Student: Which surface of the target, a VOC domain-containing protein, does this 71-residue minibinder cover?

The target sequence: MSLELLGLDNVLLPVGDLAEAVDFYERAGFPLAFRLDEAGIAGLKVGTETPGVLLRQEDGLPHRPAGEWSPRLWIEVPDARKAAVELTSAGVVPGAPFSVSTGWTVELADPWGNILGFTDYLKRPSLARATATAGEHEPDREREPTAR

The starting binder: SKEELRRVLRGFFAYVRRIDDEEIREEARSLLKKVERRIDNLGDDEDPEDLEWGLQAAIREIKRKNRRRRR

Modelled complex:
Amino acid sequence: MSLELLGLDNVLLPVGDLAEAVDFYERAGFPLAFRLDEAGIAGLKVGTETPGVLLRQEDGLPHRPAGEWSPRLWIEVPDARKAAVELTSAGVVPGAPFSVSTGWTVELADPWGNILGFTDYLKRPSLARATATAGEHEPDREREPTAR
Amino acid sequence: SKEELRRVLRGFFAYVRRIDDEEIREEARSLLKKVERRIDNLGDDEDPEDLEWGLQAAIREIKRKNRRRRR
């Protein structure tokens, strides 16, 4: 027998205060899809894919720094260094951009220690999601978009 | 579609009626009523897919709270 993995579903992030978290993530570039305070949840869009990031309020969870081995959620952007500038302008202070083999990445921690990364493929454009600026048809690496 | 949302919502109202814990039942009923009003008043600037994502997430939370309380 084998598992058939169809794609990434909800990415669940615990937060200590839903209103504070929504403010933080909206400033970090995530559009709000819904917010249901009575259930202590909010959904944030990530590009055109659904579902996206799901915030769950956990009462009593304090502000805390990210752990050394905390998971990272890396989200593709057209240009990570430009994203870092936009984040700073929005009042959200990211770490310094760093180079990886595929491009640049900048990381950001929310107040509860969840780590986000904004990463690009400027050093390996053939691996990037298709954009109009590439001037080419969308690559077929994800030839099964209906496997949702 | 609005029709699919209403069908899902009806099923969840049925589930909520059977919740034993009164506090959870009342909170869940209130939440589903708010979602019902949003569906009825769905405007051009609201995406039905976003509302369904929210409804499904809320239902999962209600069921999670109900399981924890029953222990």

Tutor: It covers several strands and their adjoining loops, with hydrophobic target residues such as F34, L36, I41 and L54 and charged ones such as E38, K45 and R56. Binder helices 2 and 3 make the contacts. All structures and binding effects here are computed, not measured. Each candidate is compared with the best design so far, the parent sequence.

Student: What does E61R do? In helix 3, E61 rests against target I41 and forms a salt bridge with target R56.

Tutor: It is expected to reduce affinity. The arginine hydrogen-bonds to the target backbone at A39, G40 and Q57, but that probably cannot repay replacing a salt bridge with a like charge beside R56.

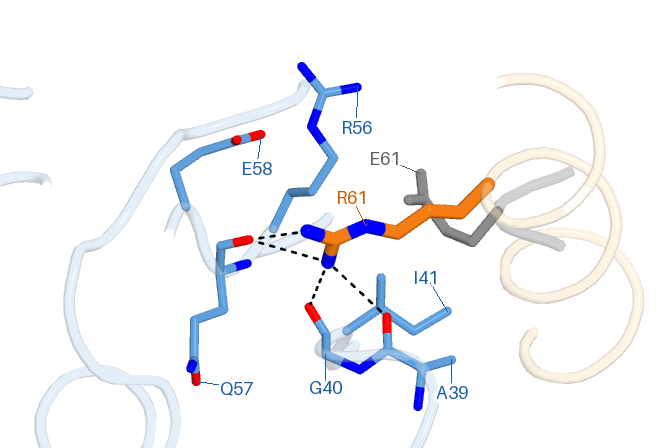
E61R, with the old side chain gray, the new one orange, and target residues including I41 and R56 blue. The close-ups each come from a single predicted structure, whose polar contacts are dashed; the description keeps to bonds found in a majority of the models.

Student: And S30A, in helix 2, where the serine makes no consistent contact with the target?

Tutor: That is predicted to be beneficial, and it joins the parent sequence. The alanine touches target E38, as does binder L31 now, while binder K34 reaches target L36. Alanine's preference for helices may steady this stretch.

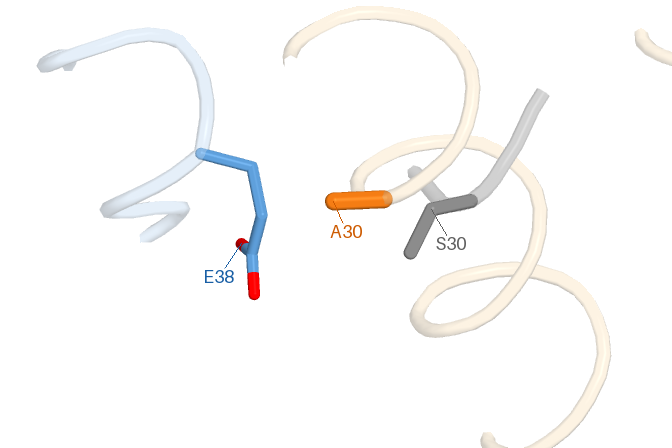
S30A beside target E38.

Student: In helix 3, A57 sits against target L54. What about A57M?

Tutor: The edit is predicted to be deleterious. Methionine touches both F34 and L54 of the target, but binder K34 loses target L36. Perhaps the longer side chain nudges the binder out of its close fit.

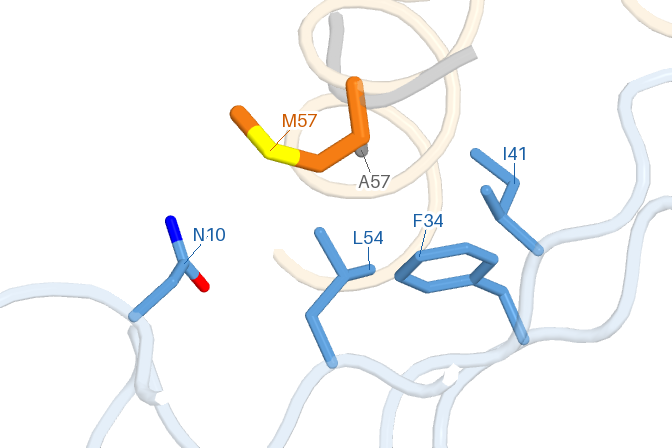
A57M with target N10, F34, I41 and L54.

Student: Next is A30S/W53Y. A30 touches target E38, while W53, in helix 3, hydrogen-bonds to target N10 and nestles among target residues including A33, F34, G43, L44 and G52.

Tutor: This candidate is expected to reduce affinity greatly. No reliable bound arrangement emerges, so there are no new contacts to describe. The starting binder has a defined interface with serine at 30, so I suspect tyrosine cannot fill the tryptophan's pocket, though that edit is not tried alone.

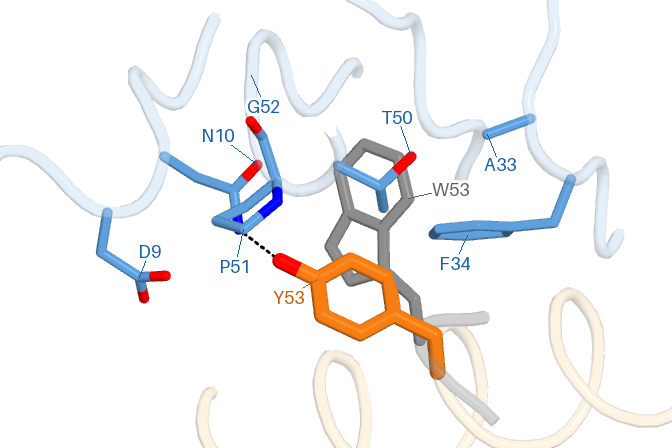
W53Y with target residues including N10, A33, F34 and P51.

Student: How does L55I fare? This helix 3 leucine only grazes target L36.

Tutor: It is predicted to be deleterious. Isoleucine grazes the same residue, so the contacts do not explain the result. Its branching near the backbone may suit the helix less well.

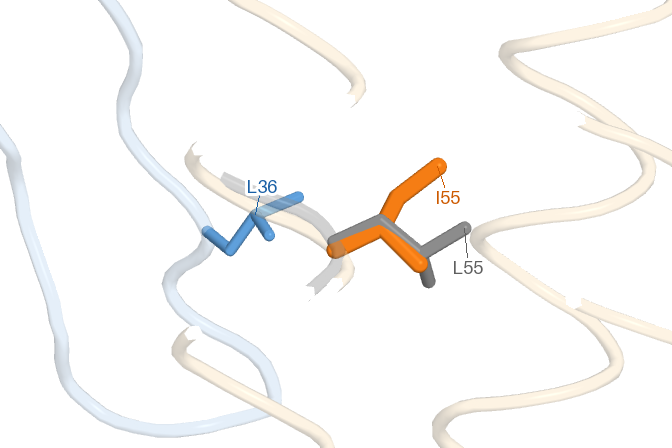
L55I near target L36.

Student: A58, also in helix 3, lightly brushes target L36, A39 and I41. What happens with A58V?

Tutor: Valine is expected to reduce affinity. It settles against target L36, but binder L31 loses that residue and binder A57 loses target L54. The added bulk seems to displace its neighbors' contacts.

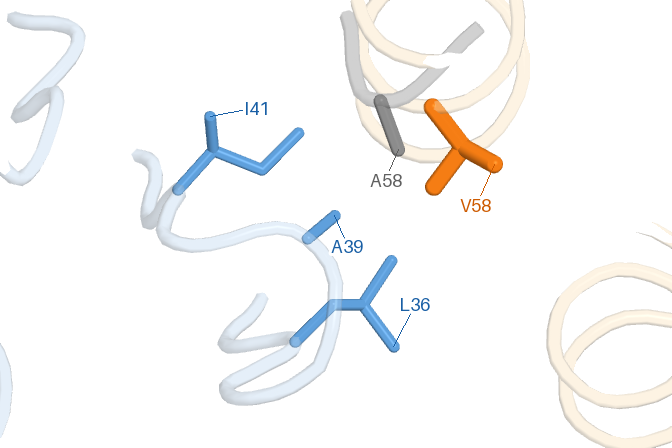
A58V with target L36, A39 and I41.

Student: What of L31N? In helix 2, L31 lies against target L36 and E38.

Tutor: The prediction is that it is deleterious. Asparagine keeps touching target E38 and hydrogen-bonds to the backbone of target A39, but gives up target L36. Although binder V35 now reaches that leucine, a polar side chain is probably a poor substitute beside it.

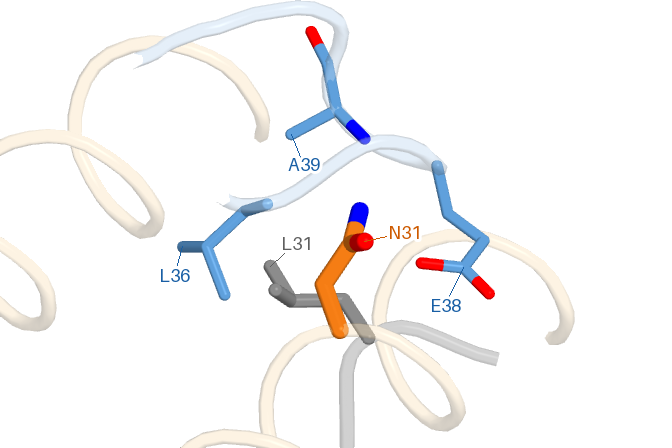
L31N with target L36, E38 and A39.

Student: Consider E61Y/R64Y in helix 3. E61 contacts target I41 and pairs with target R56. R64 lies against R56 despite their like charges, and forms a salt bridge with target E58.

Tutor: Together they are predicted to be strongly deleterious. Y61 still touches target R56, but Y64 finds no lasting partner and both salt bridges vanish. That loss likely outweighs a new bridge from binder R60 to target D9, though the cost cannot be divided between the edits.

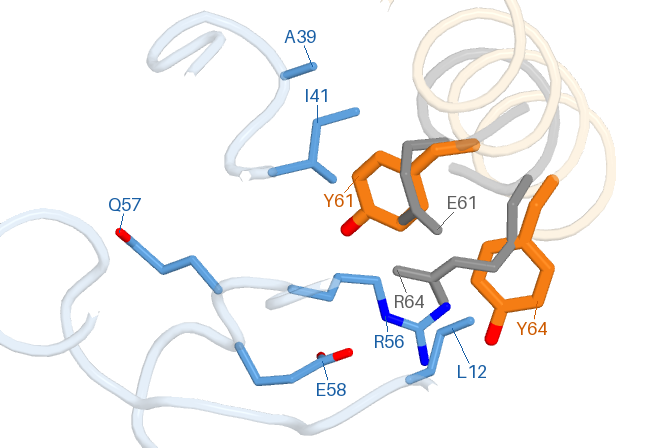
E61Y/R64Y with target residues including I41, R56 and E58.

Student: G54, in helix 3, has only faint contact with target F34 and L36. What does G54I bring?

Tutor: It is expected to reduce affinity sharply. Isoleucine presses against both residues, while binder L31, K34 and A57 lose target E38, L36 and L54, respectively. Glycine probably lets the helix lie close to the strand, and a bulky side chain wedges them apart.

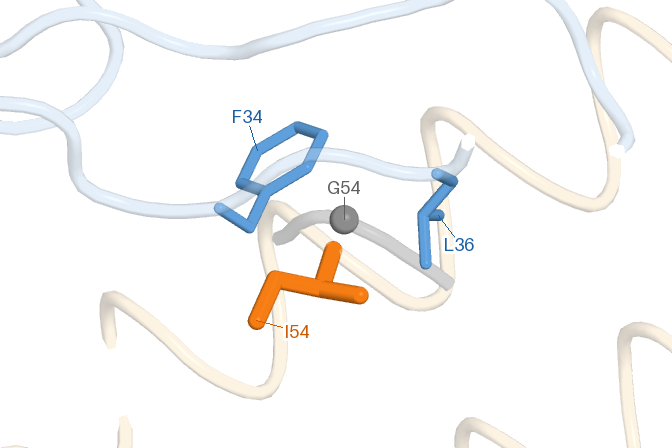
G54I with target F34 and L36.

Student: And E27R? In helix 2, E27 just skims target E38.

Tutor: This one is expected to enhance affinity and is carried forward. Arginine makes only light contact with target D37 and E38, and binder K65 gains a hydrogen bond to the backbone of target A39. Reversing the charge near those acidic residues plausibly turns repulsion into attraction.

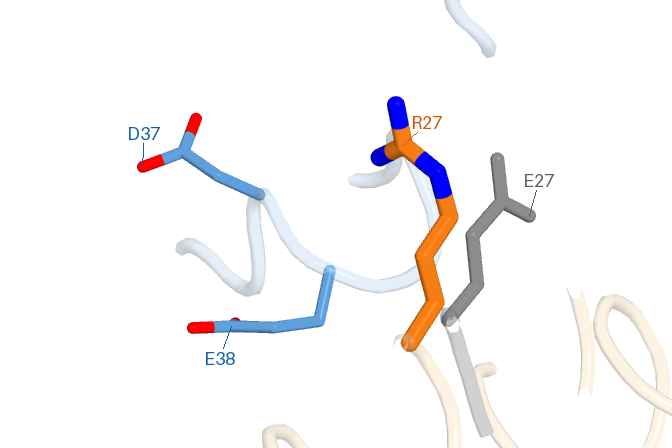
E27R near target D37 and E38.

Student: What about D50E/E61W? In helix 3, D50 touches target A33 and forms a salt bridge with target K45, while E61 still meets target I41 and R56.

Tutor: The pair is predicted to be highly deleterious. E50 keeps the aspartate's partners, whereas W61 leaves I41 and R56 for target A39, hydrogen-bonding to its backbone. Losing the R56 salt bridge would fit the other candidates edited at 61, but D50E may contribute.

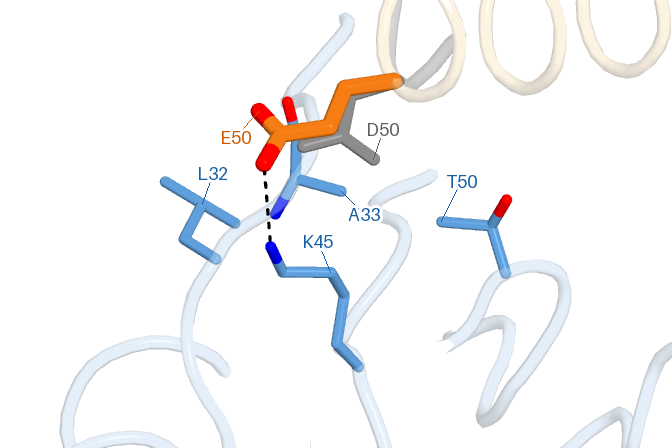
D50E with target L32, A33, K45 and T50.

Student: E49, in helix 3, scarcely reaches target T50 in this parent sequence. How does E49M do?

Tutor: It is predicted to be neutral, so the parent sequence stays. Methionine's contact with T50 is just as marginal, which suggests that little depends on this side chain.

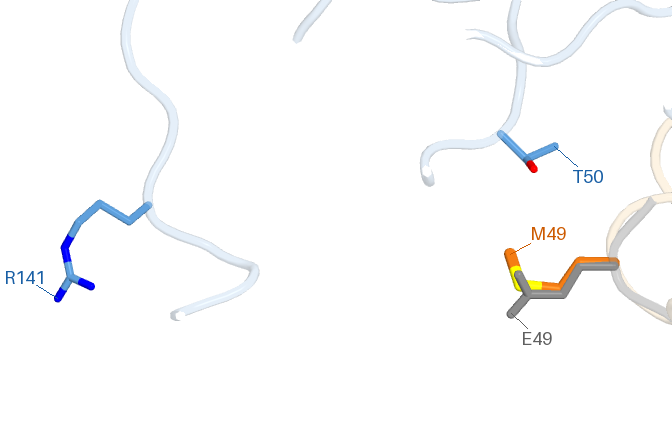
E49M with target T50 and R141.

Student: Then R27L/K34R, in helix 2? R27 brushes target D37 and E38. K34 leans on target L36 and E38, forming a salt bridge with the latter.

Tutor: The combination is expected to reduce affinity. L27 touches target E38, and R34 keeps the salt bridge but loses the lysine's snug contacts. Either that looser fit or the missing positive charge at 27 could be responsible.

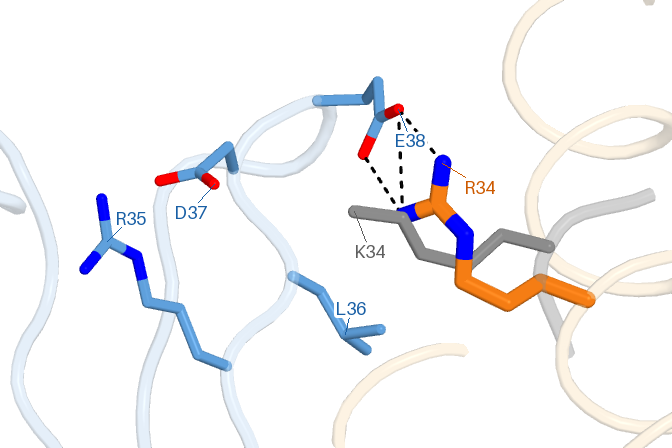
K34R with target R35, L36, D37 and E38.

Student: What comes of A58L/R60S in helix 3? A58 lies just within reach of target L36, A39 and I41, and R60 of target N10.

Tutor: This candidate is predicted to be deleterious. L58 meets target L36 and S60 has no stable contact, while binder L31 loses L36 and binder I62 loses target A39. The resemblance to A58V suggests crowding at 58, without ruling out a cost from R60S.

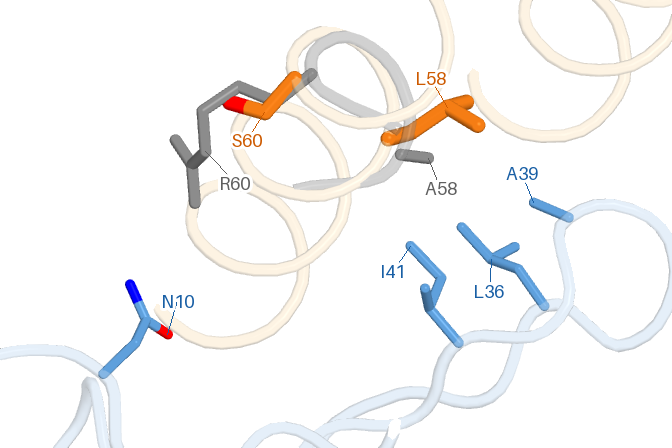
A58L/R60S with target N10, L36, A39 and I41.

Student: How about R38K/D50N? Binder R38, in helix 2, has no persistent partner on the target, and D50 touches target A33 and pairs with target K45.

Tutor: These edits are predicted to be beneficial together, and both enter the parent sequence. K38 rests on target L36, N50 keeps target A33 without the salt bridge, and binder E49 settles against target T50. The added packing may explain the gain, but neither edit can be credited alone.

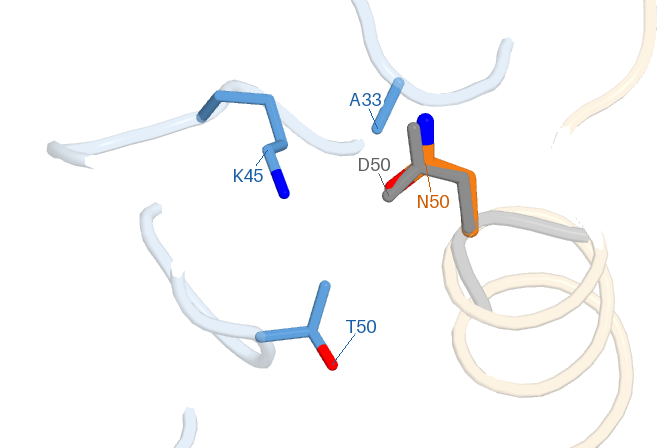
D50N with target A33, K45 and T50.

Student: And R27K? In this parent sequence, R27 hydrogen-bonds to the backbone of target D37 and E38.

Tutor: It is expected to leave affinity about unchanged, and arginine stays. Lysine loses those hydrogen bonds and merely skims target E38, so the positive charge may matter more than the bonds.

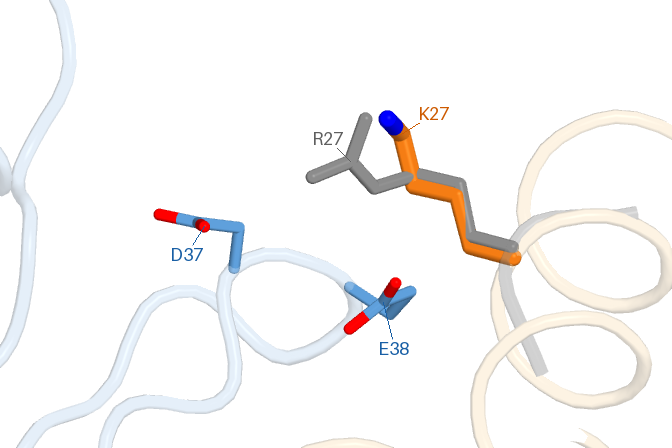
R27K near target D37 and E38.

Student: Which design is the best overall?

Tutor: The one carrying E27R/S30A/R38K/D50N, a set expected to enhance affinity greatly over the start. Its interface is predicted with confidence.

Its sequence: SKEELRRVLRGFFAYVRRIDDEEIRERARALLKKVERKIDNLGDDEDPENLEWGLQAAIREIKRKNRRRRR

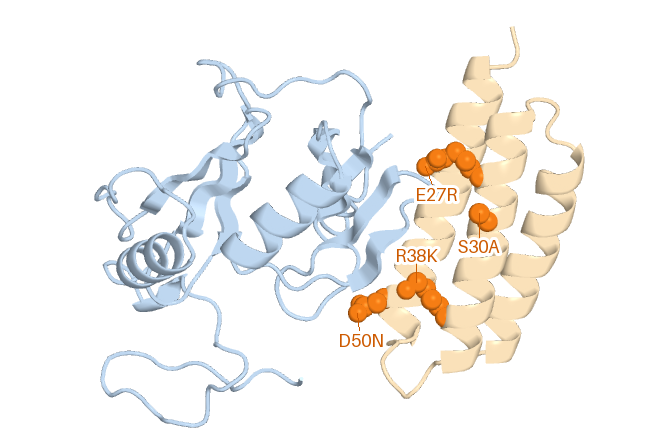
The final complex, with the target pale blue, the binder pale orange, and side chains that differ from the start as orange spheres.

Student: So what does this target want from a binder?

Tutor: The predictions favor a tryptophan at binder position 53, lodged among target A33, F34, G43 and L44 and hydrogen-bonded to N10. They also favor glutamate at 61 to pair with target R56, and leucine at 31 against target L36. Near the target's acidic D37 and E38, they prefer a positive charge at 27, either arginine or lysine, and the best design keeps lysine at 34. Alanine is preferred to serine at 30, and binder K38 and N50 are favored as a pair, while 49 tolerates methionine.

They argue against enlarging binder G54, A57 or A58, swapping L55 for isoleucine, putting asparagine at 31, or giving up the salt bridge to target R56. Where helix 3 crosses the target's F34, L36 and L54, the predictions favor small side chains, even though larger ones make new contacts.